A tryptophan on one of the target's strands, accompanied by a second tryptophan and a phenylalanine, gave this binding site a distinctly aromatic character. The target was a TIGR03118 family protein from Actinomycetes, and the binder was a 115-residue nanobody, numbered sequentially along its chain. All structures and outcomes described here were computed, and none was measured.

Target sequence: MATGPDTGFVNPFATGDPIDPANPGSGKHARPGDPAPFNLVTTGDRVFVTYAVTKAAEDSADGTDFDASEEDSLDAEREVAVGDRPDRGKVAEFDWGGVRVLDDGGRLNAPWGLAIAPANFGALSGSILVGNFGGAGHIAAFDDTTGTFIDYVRDESGAVLGIEWLWGLLFGNGESLGDSNSLYFTAGPADEKDGVFGRLRAAN

Starting nanobody: QVQLQESGGGLVQAGGSLRLSCAVSGIDFSLYVMYWYRQAPGKQRELVAIINIESDTLYADSAKGRFTISRDNTKNTVYLQMDNLKPEDTAVYYCNARNPSRNYWGQGTQVTVSS

Backbone model:
């Protein structure tokens, strides 16, 4: 069972008052609109936290409501345009050496699912894949060494893939859990068990 | 109707232990990441612990080593075992259930640690 860092968890995106003014390492309180912990994802010995922004103060006085933009899934032309920078989420990895933040360039929108691509996943091999629940449901890939954005997952035509209400991401293990170079996903309105389960494969 | 109902709070002496429970109904509990937060008088609400759908855990620095979060999907319940309690742990403790589109809060349970 995975555990957090030895020094405990700190939200690196919080901008409010210190949690413990006598101990600066204890971090800060999140203000409304700051990224706050959304999902905890573990893979192997690695621990990631995804963050979604909270609603503005006029809509949530204590910053506890998330602004996950389900309405951003209106139409493909408006919501799936390459280069859309919603800037509504973060991802951080925690280990014994500290925390590192993926350099997302504003590309995340209520990110929830995360998976590490295998070595045989085409141009995105070995990358950290992050699924956005918000917006058009893009899957952003990040270089695992540098944390920088590589590209989005694309379909066979080269268009950026969008999956409305994208939830989880998982690669198969080449055995009982499916094909190891296939990315499996779940999607669907809200948290209903009637959602969609699907599969994506590298084109080449 | 979604309900998150905390219980197990109360008055305890410093150094003591309490076990909080949060019973969840009206949702498919196994699909939710569960959280414990706390809020002391005059302070902002702060994260204490997280347990995801696979039972992996993460703790705030103030809780690590003393508190243990766990879940029982057969009882739709998340727990917080709090050991070696200190007066600064005095707060209302809230459970929180989250998936990508839903964010449900309990009403809270008071924990008071006397010196």
């Amino acid at each position: 069972m995975a555990t957090g860092p030895d020094t405990g968890f700190v939200n690196p995106f919080a901008t409010g008052d210190p949690i413990d003014p006598a101990n600066p390492g204890s971090g800060k309180h999140a203000r409304p609109g700051d990224p706050a912990p959304f999902n905890l994802v573990t893979t192997g010995d690695r621990v990631f936290v995804t963050y979604a922004v909270t609603k503005a103060a006029e809509d949530s006085a204590d910053g506890t409501d998330f602004d996950a933009s389900e309405e951003d899934s209106l139409d493909a032309e408006r919501e799936v345009a390459v280069g859309d920078r919603p800037d509504r989420g973060k991802v951080a990895e925690f280990d014994w050496g500290g925390v590192r933040v993926l350099d997302d360039g504003g590309r995340l929108n209520a990110p929830w699912g995360l998976a590490i691509a295998p070595a045989n996943f085409g141009a995105l091999s070995g990358s950290i894949l992050v699924g956005n629940f918000g917006g058009a449901g893009h899957i952003a890939a990040f270089d695992d060494t540098t944390g920088t954005f590589i590209d989005y997952v694309r379909d066979e035509s080269g268009a950026v893939l969008g999956i409305e209400w994208l939830w989880g991401l998982l690669f198969g293990n080449g055995e009982s859990l499916g094909d190891s170079n296939s990315l499996y996903f779940t999607a669907g309105p809200a948290d209903e068990k009637d959602g969609v389960f699907g599969r994506l494969r590298a084109a080449n | 109707q979604v309900q998150l109902q905390e219980s197990g709070g109360g008055l305890v002496q410093a150094g003591g232990s309490l076990r909080l429970s949060c019973a969840v109904s009206g949702i498919d509990f196994s699909l939710y990441v569960m959280y414990w937060y706390r809020q002391a008088p005059g302070k902002q609400r702060e994260l204490v612990a997280i347990i995801n759908i696979e039972s992996d855990t993460l703790y705030a620095d103030s809780a690590k080593g003393r508190f243990t979060i766990s879940r029982d999907n057969t009882k739709n319940t998340v727990y917080l075992q709090m050991d070696n309690l200190k007066p600064e742990d005095t707060a209302v403790y809230y459970c929180n259930a989250r998936n990508p589109s839903r964010n449900y809060w309990g009403q809270g349970t008071q924990v008071t640690v006397s010196s």

The first design carried N103I in the binder's CDR3, where the asparagine only grazed target D65 and F66. The prediction placed it above the starting nanobody. The isoleucine packed against target A68 and S69, although a salt bridge between binder R45 and target D62 disappeared. A branched nonpolar side chain probably covered these small loop residues better than the amide had. N103I became the baseline.

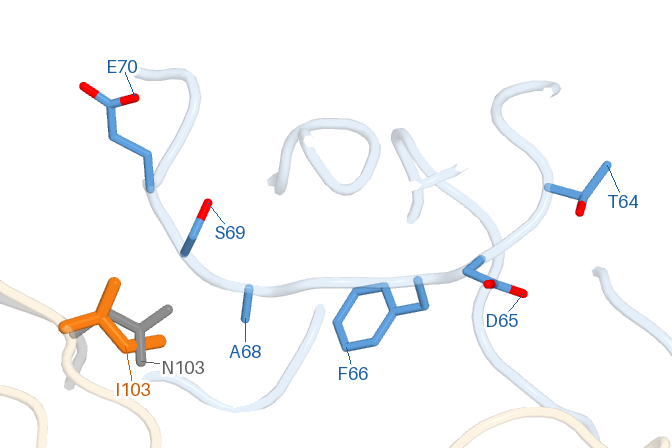
N103I near target D65, F66, A68 and S69, with the old side chain gray, the new one orange and target residues blue. Here and below, any dashes link polar atoms that lie close in one sampled model; a bond that most other predictions lack is treated as absent in the text.

The next design, P100Y, replaced a CDR3 proline that lay against target W112, F133 and W167. Predicted affinity fell sharply, and the binder found no reliable pose. Proline both restrains a loop and offers a compact ring for aromatic faces to pack on, and tyrosine probably could not reproduce that combination.

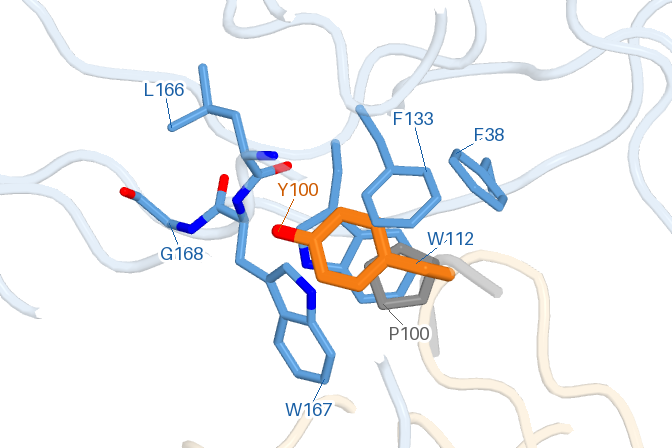
P100Y laid onto the baseline pose, near target W112, F133 and W167.

N99P altered the neighboring binder residue, an asparagine resting on target W167. Computed affinity was far lower than the baseline's, with no dependable placement on the target. Proline removes a backbone NH and restricts backbone angles, so it may have distorted the loop where it met the tryptophans.

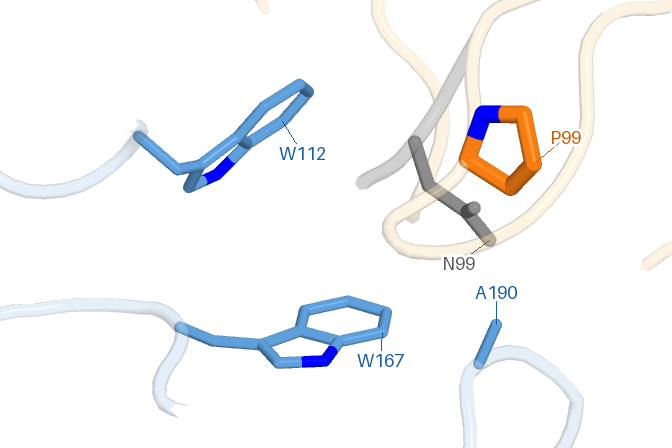
N99P laid onto the baseline pose, near target W112 and W167.

In CDR2, L58Y exchanged a leucine that packed on target F9 and L40. Modelled binding was greatly reduced, and the complex had no convincing arrangement. This nonpolar patch probably suited a branched aliphatic side chain better than a longer, rigid ring tipped with a hydroxyl.

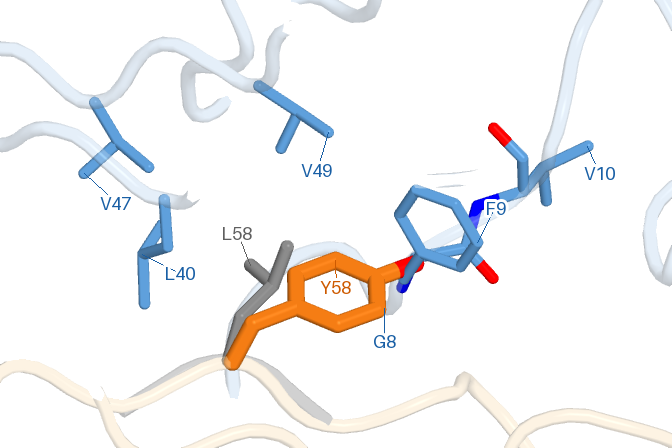
L58Y laid onto the baseline pose, near target F9, L40, V47 and V49.

P100L returned to the binder proline that contacted target W112, F133 and W167. Predicted binding was severely diminished, again without a reliable pose. Leucine is nonpolar, so hydrophobicity alone seemed insufficient to replace proline's shape and backbone restraint.

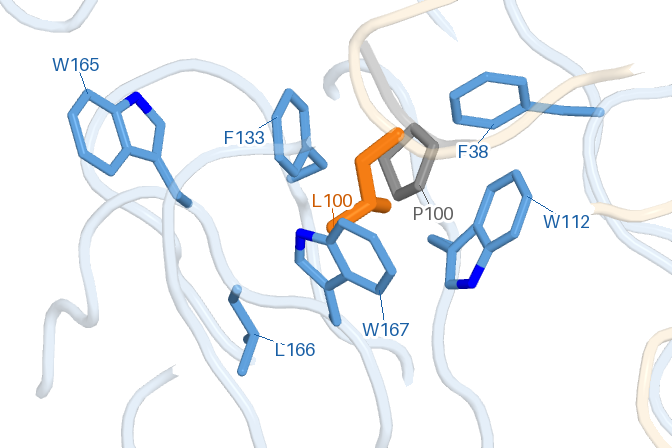
P100L laid onto the baseline pose, near target F38, W112, F133 and W167.

N52D changed a CDR2 asparagine that packed on target L40 and hydrogen-bonded to its backbone. Introduced into the baseline, it produced a large loss in predicted binding and left the pose uncertain. Aspartate is nearly the same shape, but it lacks the amide's hydrogen-bond donor and carries a charge. Either difference could have been costly beside a leucine and its backbone.

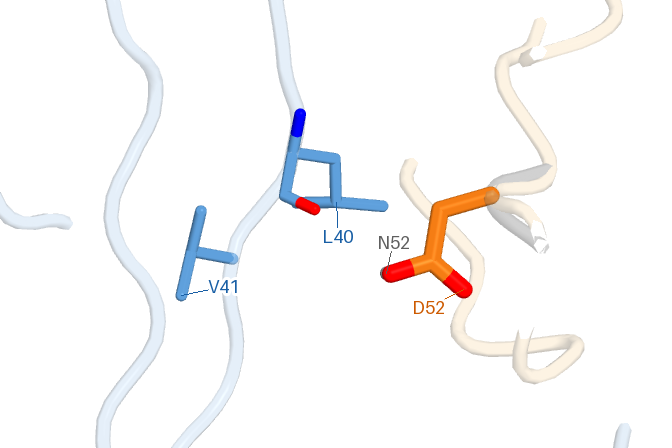
N52D laid onto the baseline pose, near target L40 and V41.

R98Y replaced a CDR3 arginine that packed on target F38 and W112 and hydrogen-bonded to the backbone of target A68. The calculation put this design far below the baseline. The pose shifted, the tyrosine retained only the F38 contact, and binder K64 came away from target D6. Arginine can lie along aromatic rings while its tip reaches a backbone carbonyl, a double role that tyrosine apparently could not fill.

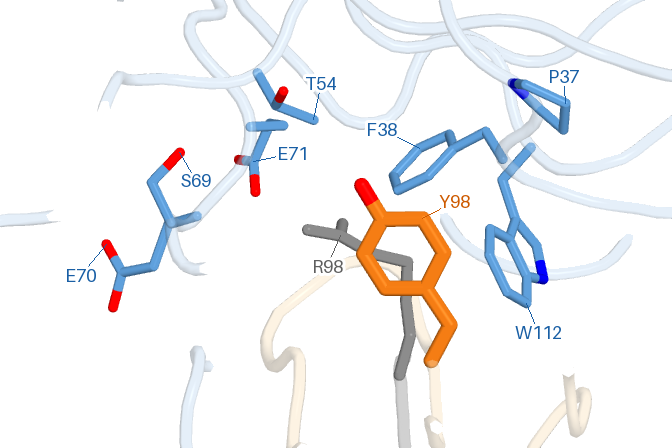
R98Y near target F38, S69, E71 and W112.

With I50E, glutamate took the place of a CDR2 isoleucine that touched target L40. Expected affinity dropped steeply, and no trustworthy pose emerged. Burying a carboxylate against leucine would strip away its water without supplying a polar partner, which was the likely difficulty.

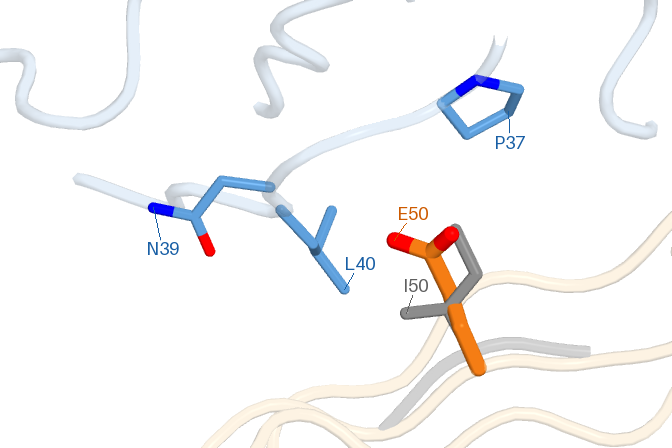
I50E laid onto the baseline pose, near target P37, N39 and L40.

I103P revisited the binder isoleucine that packed on target A68 and S69. Predicted affinity decreased greatly relative to the baseline. The binder adopted a different pose, in which the proline had no persistent contact with the target. Since both asparagine and isoleucine had been accommodated here, proline's constraint on the backbone was a plausible cause.

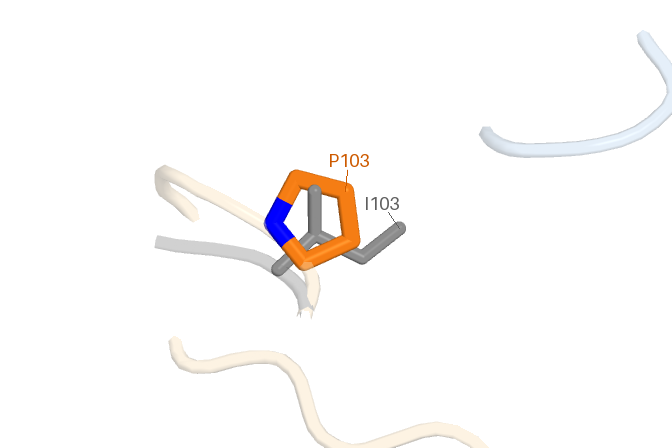
I103P, with the earlier binder laid onto the new pose and no target residue close enough to draw.

P100R put a long, cationic side chain in place of the binder proline beside target W112, F133 and W167. Computed binding was much weaker, and the model could not settle on a pose. Arginine can interact favorably with aromatic rings, but like tyrosine and leucine it seemed unable to supply proline's compact, rigid fit.

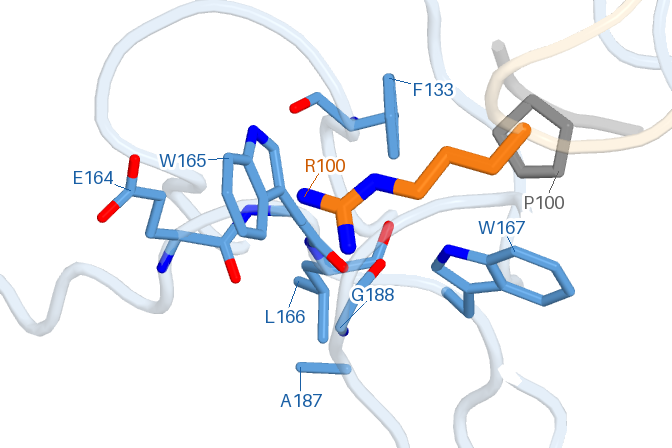
P100R laid onto the baseline pose, near target F133, E164 and W167.

The following design examined Y35D, at a CDR1 tyrosine that hydrogen-bonded to the backbone of target F38. Binding was predicted to suffer heavily. The nanobody sat differently on the target, and the aspartate made no lasting contact. It was probably too short to reach the same backbone, and it also replaced an aromatic ring with a charge.

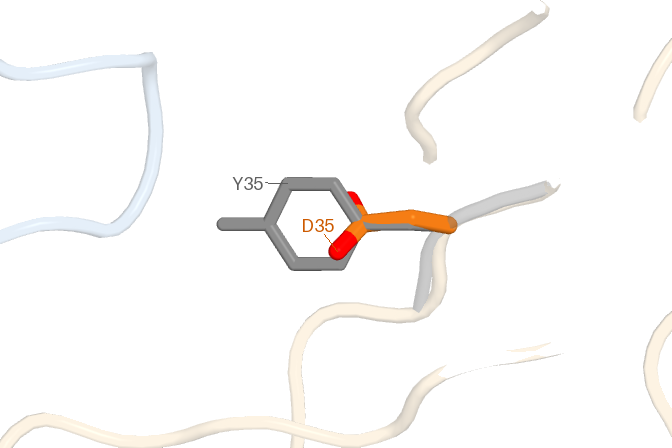
Y35D, with the earlier binder laid onto the new pose and no target residue close enough to draw.

D56G removed the side chain of a CDR2 aspartate that packed on target T42 and hydrogen-bonded to it. The mutation produced a gain in predicted binding. Glycine only brushed target L40 and T42, but binder N52 now formed a hydrogen bond to T42. The extra room or backbone freedom may have let the asparagine take over that partner without a charged group at the interface. N103I+D56G became the baseline.

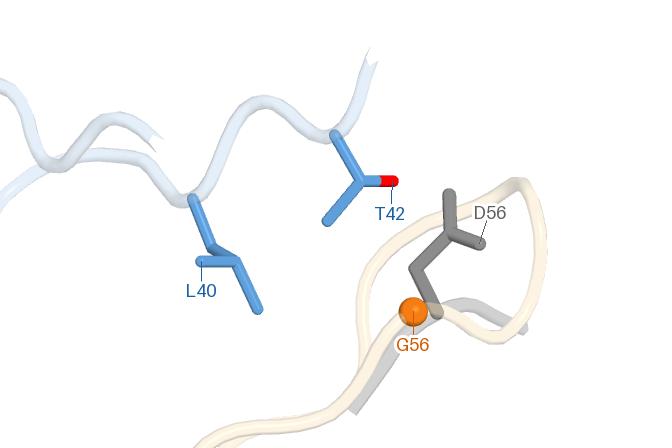
D56G near target L40 and T42.

P100A substituted a small residue for the binder proline packed on target W112, F133 and W167. The prediction ranked it far below the baseline. The pose moved, alanine held no stable contact, and binder N99 lost its packing on target W167. Excess bulk therefore could not explain all the results at this position, and the proline ring itself appeared to matter.

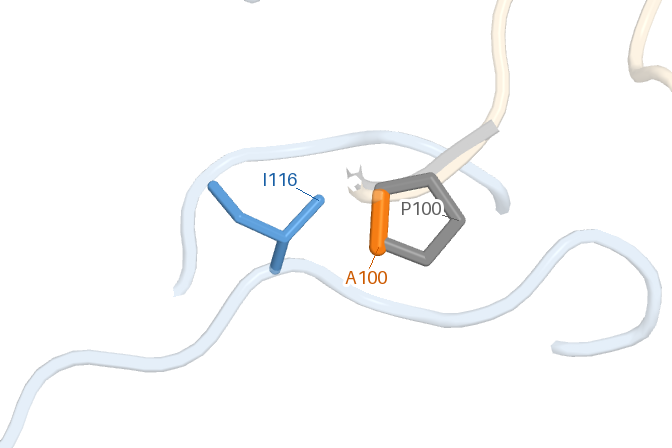
P100A, with the earlier binder laid onto the new pose, near target I116.

I53M changed a CDR2 isoleucine that had no consistent contact with the target. Modelled affinity moved upward. The methionine made no consistent contact either, so the contacts did not explain the result. N103I+D56G+I53M became the baseline.

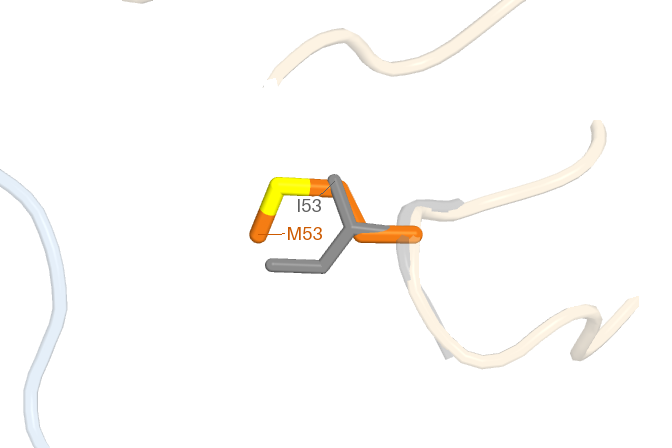
I53M, with no target residue close enough to draw.

R98I replaced the binder arginine, which in this baseline packed on target F38 and W112 and hydrogen-bonded to the backbone of target S69. Predicted affinity decreased, though less drastically than with tyrosine. The isoleucine packed on target F38, F66 and W112, and binder Y35 gained a contact with target P37. However, the hydrogen bond was gone, and binder Y37 and W105 both lost their packing on target A68. As with R98Y, aromatic contact apparently did not compensate for losing the polar link to that target loop.

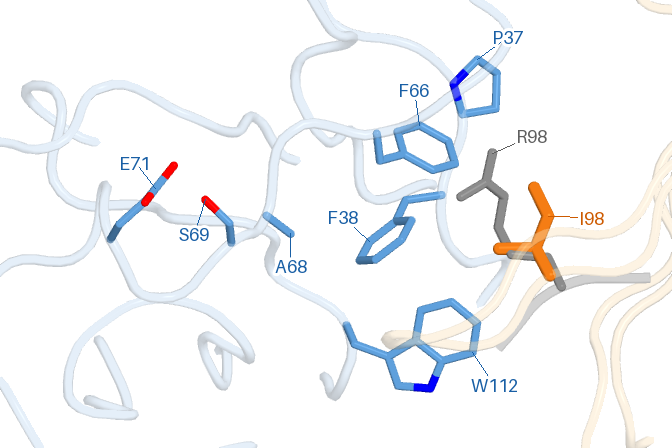
R98I near target F38, F66, A68, S69 and W112.

The best design overall was N103I+D56G+I53M, which had a confidently modelled interface and was predicted to bind far better than the starting nanobody.

Final sequence: QVQLQESGGGLVQAGGSLRLSCAVSGIDFSLYVMYWYRQAPGKQRELVAIINMESGTLYADSAKGRFTISRDNTKNTVYLQMDNLKPEDTAVYYCNARNPSRIYWGQGTQVTVSS

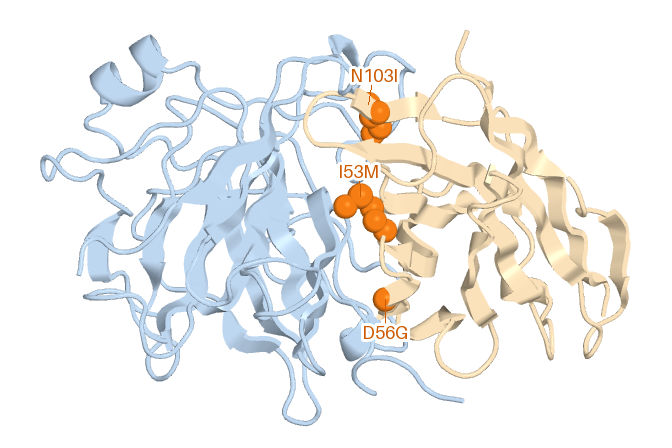
The final complex, with the target pale blue, the binder pale orange and the side chains that differ from the start shown as orange spheres.

The predictions favored a binder that engaged three parts of this target. At the aromatic cluster of target W112, F133 and W167, they preferred proline at binder position 100 over every replacement tried, with asparagine beside it at 99. Around target F9, F38 and L40, they favored aliphatic side chains at binder 50 and 58, together with N52 and Y35 to hydrogen-bond to the target backbone. At the loop containing target A68 and S69, they favored isoleucine at binder 103 for packing and arginine at 98, which linked that loop's backbone to target F38 and W112.

Glycine at binder 56 was also preferred, perhaps because it let N52 reach target T42, as was methionine at 53 for reasons that remained unclear. The mutations to avoid, according to these predictions, were acidic residues at binder 35, 50 or 52, tyrosine at 58, new prolines at 99 or 103, and the loss of P100 or R98.